The target is a BTB domain-containing protein from Euteleostomi.

Target sequence: MTGMTSPEKASSSKKKGERKCASKEEYRQLSGIMGVMNNLRKQGTLCDVSLVVQGKHFSAHRVVLAAASPFFSLMFTTRMMESMSHEVELRSAEPEIIELLIEFIYTARISVNSSNVQSLLDAANQYQIEPVKKMCVEFLKGQIDPTNCLGITALADCMD

Starting nanobody sequence: QVQLQESGGGLVQPGGSLRLSCAASGFTSGVIMMSWVRQAPGEGREWVSYISSNGSFVYYARSVKGRFTIARDNVKNTLYLLMDSLKSDDTAVYYCARFTNDHNTRRRTEHWGQGTQVTVSS

Predicted structure:
């Protein structure tokens, strides 16, 4: 029985972030459009760029990448567009990491964990995907144990 | 104010090599991309190569790929273009450019050099 957690009461536990958005209709409209754009991406439909990472290709829409990233915004909105290849090689990330970033750009969903957090942080910083960078930093801050703080501080100093 | 100065151009025979340099002064923070652009007489500008400030992305025009190498030296604040196997079609004025982006507003600022002449005589 989930009816008592419905959004009729603002203080209920049901998805308070969803209730606090501008409106449910606005959220559904925007997320619906992005959902369709993600399906088009996966089909290769209307895609105008291929990101190439260690020989693996990821089709995408330039306008979506540019909206999500100042790095891609500069790349795709200067006069350089006229001379650029349809393919764009990215050298500093693993294919798995770039795929996660692309999925985040279209869906706002990403799983940050201890095995990928450093690689995600590096790539998000290099390709300027600020929300992922913040999520990685928050994840790393959550791993600092107050009882082990001196050890972590010493390790950080070494890594400088 | 940012100033860019190209050097290293000149006259070279086909098959020859040149190294272009672009020194920047006047402090440059927020640089995302650096590039080389060329313009032959009576032609539009052609993007030759560019490199992101951290080196993670590099692009070459098809006409120069495999012959030209873009490189940067962040300590000297200098951009390079190493040009090998030069052809008469490479004759042009070569310009360097730097592109910045404000992370808050996404406002772009472009800085261009004065250009250096490269002539490949047959």
């Amino acid at each position: 029985m989930t009816g008592m957690t419905s959004p009729e009461k603002a203080s209920s536990s049901k998805k308070k972030g969803e209730r606090k958005c501008a409106s449910k209709e606005e959220y559904r409209q925007l997320s619906g459009i992005m959902g369709v754009m993600n399906n088009l991406r996966k089909q290769g439909t209307l895609c105008d760029v291929s990101l190439v990472v260690q020989g693996k290709h990821f089709s995408a829409h330039r306008v979506v990448l540019a909206a999500a990233s100042p790095f891609f915004s500069l790349m795709f909105t200067t006069r350089m567009m006229e001379s650029m290849s349809h393919e764009v090689e990215l050298r500093s990330a693993e294919p798995e990491i770039i795929e996660l970033l692309i999925e985040f750009i279209y869906t706002a969903r990403i799983s940050v964990n201890s095995s990928n957090v450093q690689s995600l942080l590096d790539a998000a910083n290099q390709y300027q995907i600020e929300p992922v960078k913040k999520m990685c930093v928050e994840f790393l801050k959550g791993q600092i144990d107050p009882t082990n703080c001196l050890g972590i501080t010493a390790l950080a100093d070494c890594m400088d | 104010q940012v100033q860019l100065q190209e050097s290293g151009g000149g006259l070279v025979q086909p098959g020859g090599s040149l190294r272009l340099s672009c020194a920047a002064s006047g402090f440059t923070s927020g640089v995302i991309m650096m590039s080389w652009v060329r313009q032959a007489p009576g032609e539009g500008r052609e993007w030759v190569s560019y490199i992101s400030s951290n080196g993670s992305f590099v692009y070459y025009a098809r006409s120069v790929k495999g012959r030209f190498t873009i490189a940067r030296d962040n300590v000297k604040n200098t951009l390079y273009l190493l040009m090998d196997s030069l052809k008469s079609d490479d004759t042009a004025v070569y310009y360097c450019a730097r592109f910045t982006n404000d992370h808050n507003t996404r406002r772009r600022t472009e800085h261009w050099g004065q250009g250096t002449q490269v002539t490949v005589s047959s």

All structures and binding outcomes here are predictions from modeled complexes, not measurements.

## Round 1: M33Q/R106L

On a quick pass, M33Q/R106L seems to hurt predicted binding. It makes the binder's CDR1 more polar and removes a charge from CDR3. Neither version can be placed reliably on the target, so contacts cannot explain the loss. The starting sequence remains the working design.

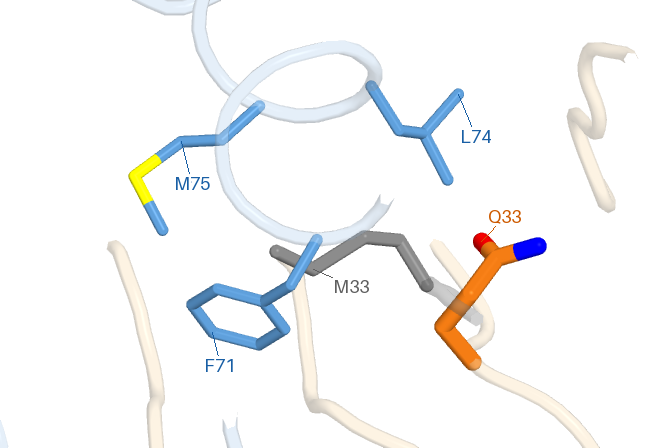
M33Q near target F71, L74 and M75, with the old side chain gray, the new one orange and target residues blue. In every panel, a dashed line is a polar contact in that particular model; the text counts only contacts that most of the models share.

## Round 2: N101M

Should the binder carry N101M, its affinity is expected to rise sharply. The complex now models confidently, with the CDR3 methionine against P70, S73 and L74 on a target helix. A flexible, nonpolar side chain probably suits this largely hydrophobic patch better than an amide. The mutation is kept.

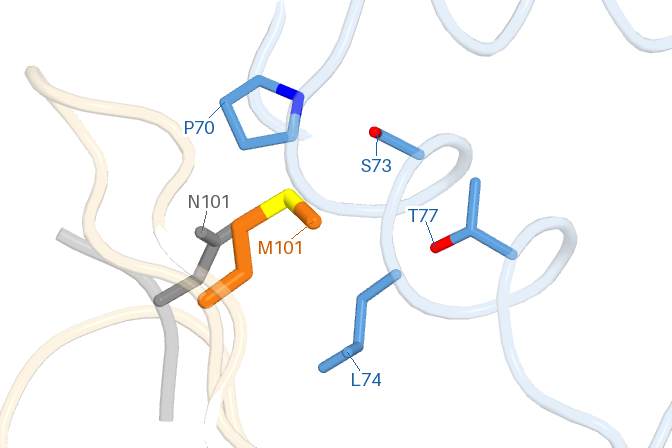
N101M near target P70, S73, L74 and T77.

## Round 3: R106L/R108D

For R106L/R108D, the prediction flags a large affinity loss. In CDR3, R106 hydrogen-bonds to the backbone of target A66 and A67 and rests on P70, while binder R108 lies against target L74. Neither replacement holds a steady contact, and binder M33 leaves target F71. Both arginines stay.

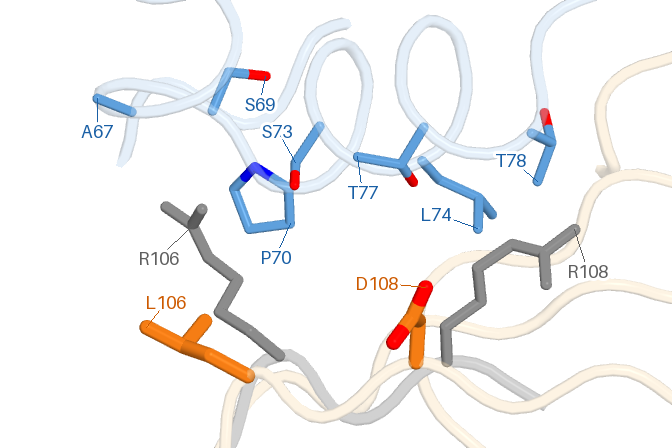
R106L/R108D near target A67, P70 and L74.

## Round 4: M33W/Y59I

At first look, M33W/Y59I seems to weaken modeled binding. The CDR1 tryptophan adds a hydrogen bond to target F71's backbone and reaches M80, but the CDR2 isoleucine loses tyrosine's bond to target S83. Binder V31 also leaves target P70, F71 and L74, perhaps displaced by the bulky ring. The pair is dropped.

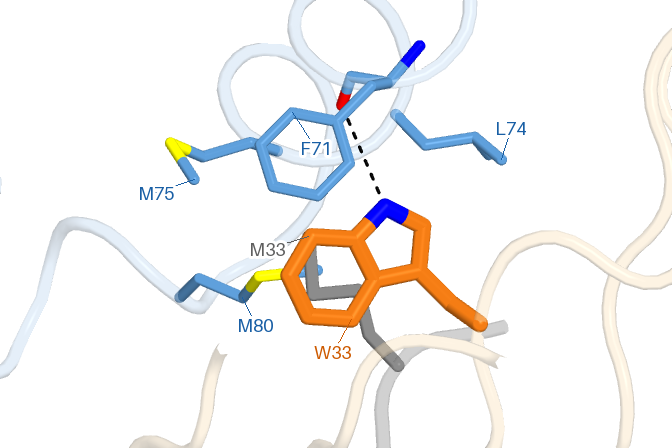
M33W near target F71, L74, M75 and M80.

## Round 5: R108H

With R108H, affinity is predicted to fall. Histidine hydrogen-bonds to target T77 but gives up arginine's packing against target L74. The new bond apparently does not repay the lost reach or charge, so arginine stays.

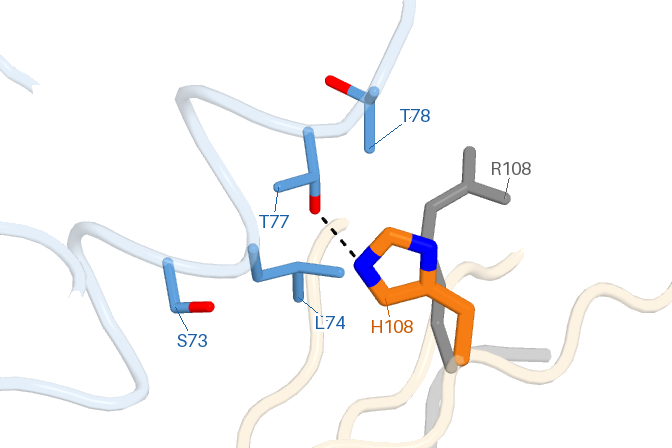
R108H near target L74 and T77.

## Round 6: S56Q/R106L

S56Q/R106L registers as a large predicted affinity loss. In CDR2, glutamine reaches target Q126 but loses the backbone-to-backbone hydrogen bond with target R91. Leucine still touches target P70, yet its side chain cannot bond to A66 or A67. Either loss could matter, and neither mutation is kept.

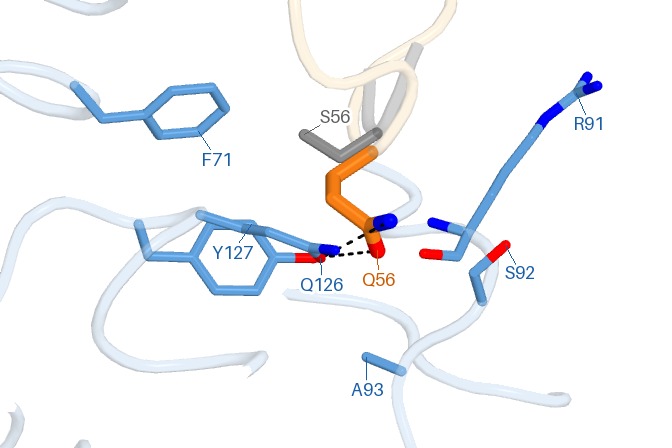
S56Q near target R91, Q126 and Y127.

## Round 7: S56G/R108Y

A quick assessment of S56G/R108Y predicts much weaker binding. Glycine loses the bond to target R91 and the packing against Y127, possibly because it loosens CDR2; binder N54 also loses its bond to target Q126. Although tyrosine keeps target L74 and adds T78, the pair is set aside.

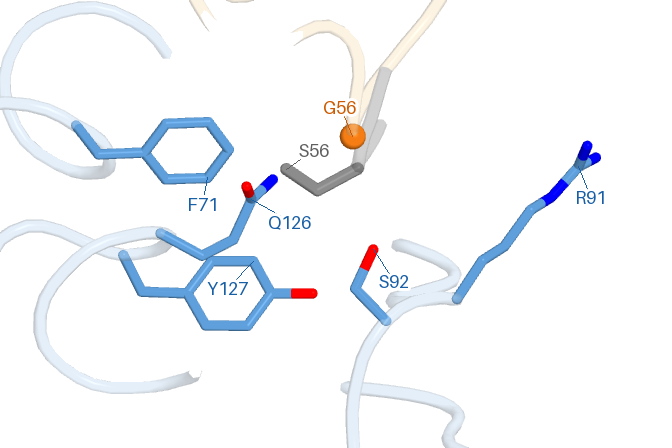
S56G near target R91, S92, Q126 and Y127.

## Round 8: S52I/R108L

Should the binder carry S52I/R108L, its computed affinity drops steeply. Binder S52, in CDR2, and R108 touch target F71 and L74 respectively. With both made hydrophobic, the binder has no reliable placement, leaving the cause unresolved. The working design is unchanged.

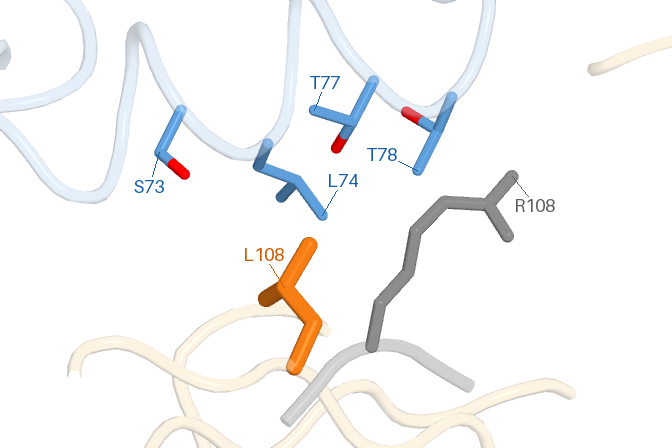
R108L near target S73, L74, T77 and T78.

## Round 9: F99N/M101F

For F99N/M101F, modeling flags a large affinity loss. Asparagine only grazes target T78, where phenylalanine packs, and the new ring at binder position 101 misses target S73. Binder R106 also loses its bonds to target A66 and A67, suggesting that CDR3 shifts. Both mutations are discarded.

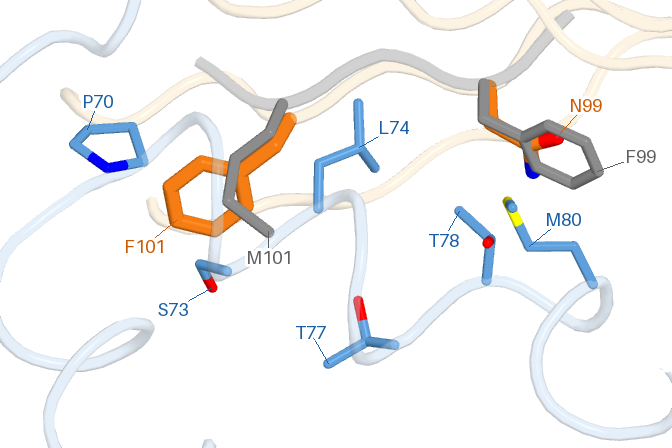
F99N/M101F near target P70, S73, L74 and T78.

## Round 10: S56A/H103I

On a quick pass, S56A/H103I seems to help predicted binding. Alanine preserves the backbone bond to target R91 and the contact with Y127, while adding F71. In CDR3, isoleucine packs against target Q128 without histidine's hydrogen bond. A methyl group may suit the aromatic pair, though neither mutation is tested alone. Both join the working design.

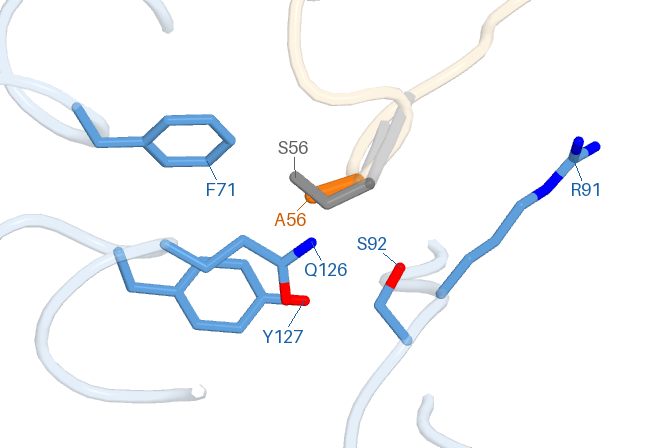
S56A near target F71, R91 and Y127.

## Round 11: S52M/R106F

If the binder takes S52M/R106F, its affinity is expected to fall. Methionine maintains contact with target F71. Phenylalanine lies across target S69, P70 and S73 but cannot donate arginine's hydrogen bonds to A66 and A67, a plausible source of the loss. The pair is not kept.

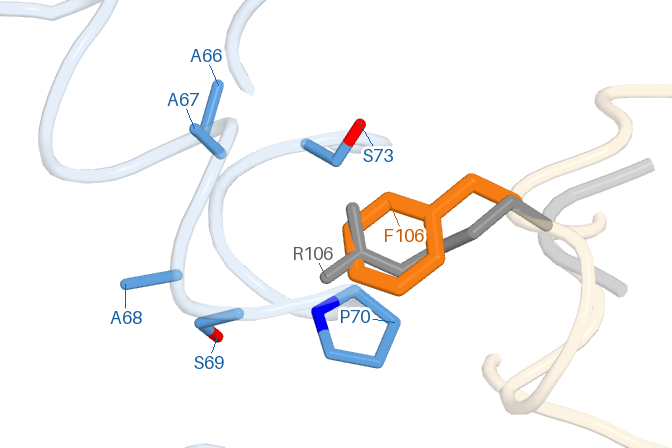
R106F near target A66, A67, S69, P70 and S73.

## Round 12: F99S

F99S registers as a predicted affinity loss. In the working design, the ring packs against target L74 and T78, whereas serine merely brushes L74. Binder Y50 also loses its bond to target M80. Nonpolar bulk appears useful here, so phenylalanine stays.

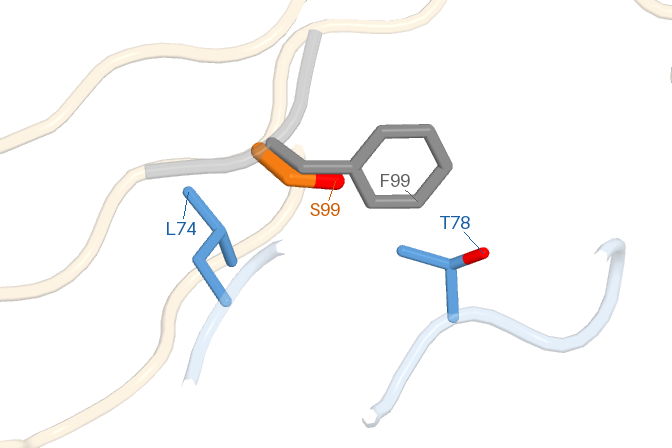
F99S near target L74 and T78.

## Round 13: I32T/F99D

At first look, I32T/F99D seems to hurt modeled binding. CDR1 position 32 hardly reaches target L74 with either side chain. Aspartate keeps target L74 but loses T78, and a charge beside leucine is probably costly to strip of water. Neither mutation goes forward.

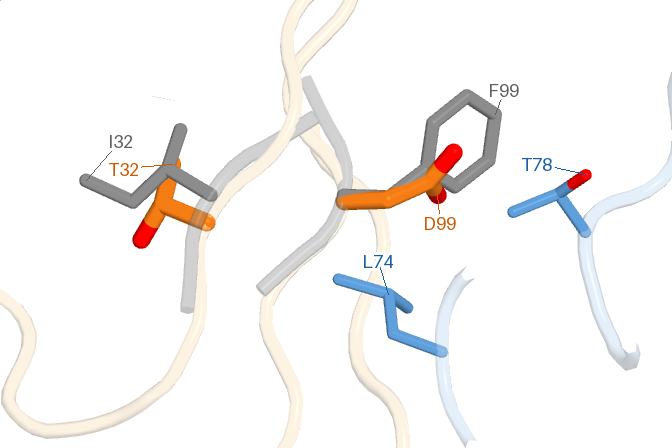
I32T/F99D near target L74 and T78.

## Round 14: I103N/R106Q

Should the binder carry I103N/R106Q, its predicted affinity falls sharply. Asparagine hydrogen-bonds to target Q128, but the shorter, neutral glutamine holds none of arginine's contacts with target A66, A67 and P70. That loss likely outweighs the new bond, and the pair is rejected.

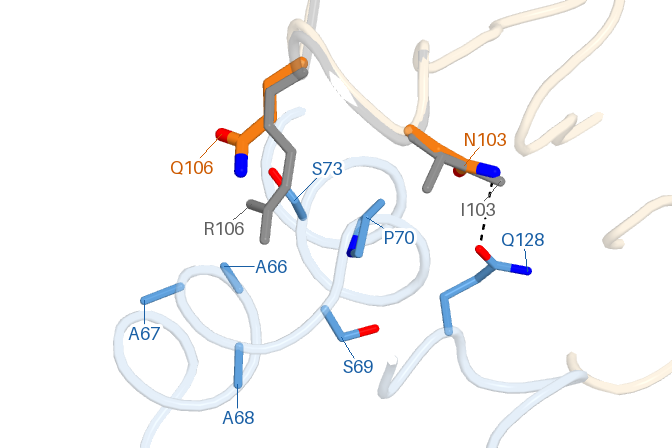
I103N/R106Q near target A66, A67, P70 and Q128.

## Round 15: N54L/F57Y

For N54L/F57Y, both in CDR2, the prediction flags an affinity loss. Leucine touches target Q126 but cannot reproduce asparagine's bond to its backbone. Tyrosine keeps target M75 and V88 but loses M84, its hydroxyl perhaps ill suited to this nonpolar surface. The working design stands.

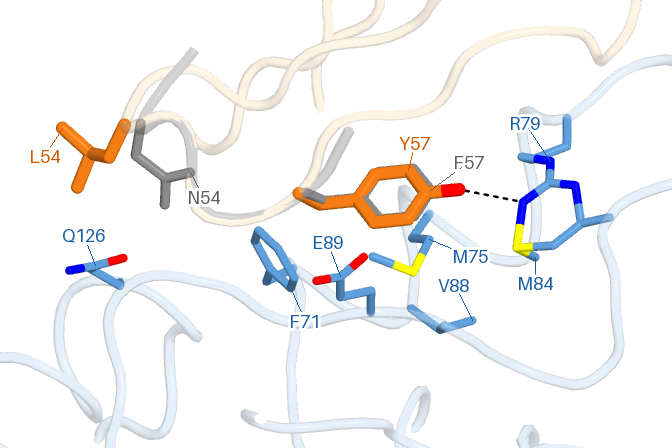
N54L/F57Y near target M75, M84, V88 and Q126.

## Round 16: N54S/A56K

A quick assessment of N54S/A56K predicts weaker binding. Serine still hydrogen-bonds to target Q126. Lysine moves onto target S92 and Q126, giving up F71, Y127 and the R91 backbone bond, probably because it is too long for alanine's niche. Both mutations are dropped.

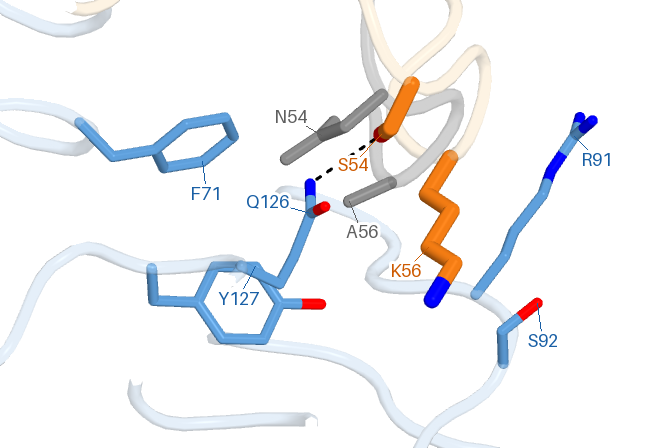
N54S/A56K near target F71, R91, S92, Q126 and Y127.

## Round 17: Y50T/S52M

With Y50T/S52M in CDR2, affinity is expected to rise. Threonine still touches target M80, though without tyrosine's hydrogen bond, and methionine spans target F71 and M75. Binder M33 leaves those residues for target T78, which framework W47 also reaches. The smaller threonine may make room for methionine, but their contributions cannot be separated. Both are kept.

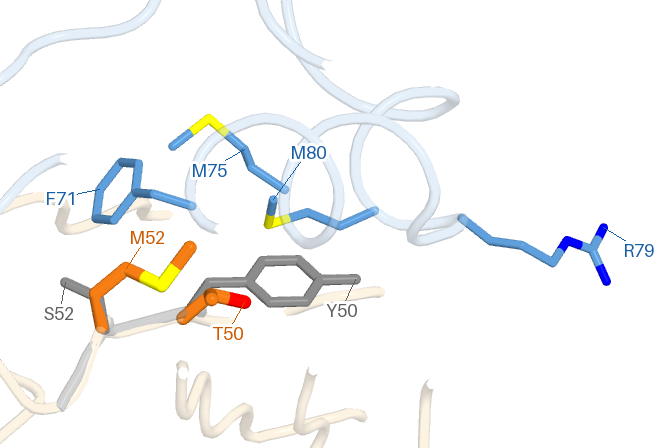
Y50T/S52M near target F71, M75 and M80.

## What the predictions favor

The best design carries Y50T/S52M/S56A/N101M/H103I and is predicted to bind far better than the start.

Final sequence: QVQLQESGGGLVQPGGSLRLSCAASGFTSGVIMMSWVRQAPGEGREWVSTIMSNGAFVYYARSVKGRFTIARDNVKNTLYLLMDSLKSDDTAVYYCARFTMDINTRRRTEHWGQGTQVTVSS

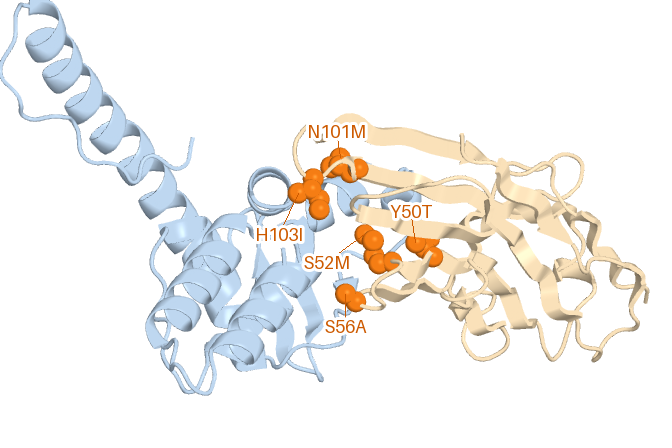
The final complex, with the target pale blue, the binder pale orange and side chains that differ from the start as orange spheres.

The predictions favor nonpolar cover for the target's helical surface around P70, F71, L74, M75 and M80. Methionine at binder position 101 gives the clearest gain, and position 99 does better with phenylalanine than with small polar residues. Binder V31, M33, W47, F57 and Y59 extend this cover, as does the pairing of a small T50 with a flexible M52.

Around that patch, the models favor hydrogen bonds to the target's backbone: from binder R106 to target A66 and A67, from binder N54 to target Q126, and between binder A56 and target R91. Alanine at 56 fares best alongside isoleucine at 103, and arginine remains preferred at 108.

The predictions argue against replacing either arginine, putting glycine or a long side chain at 56, or pairing tryptophan at 33 with isoleucine at 59, although most of this evidence comes from double mutations. They also caution against giving up established contacts to gain a new hydrogen bond.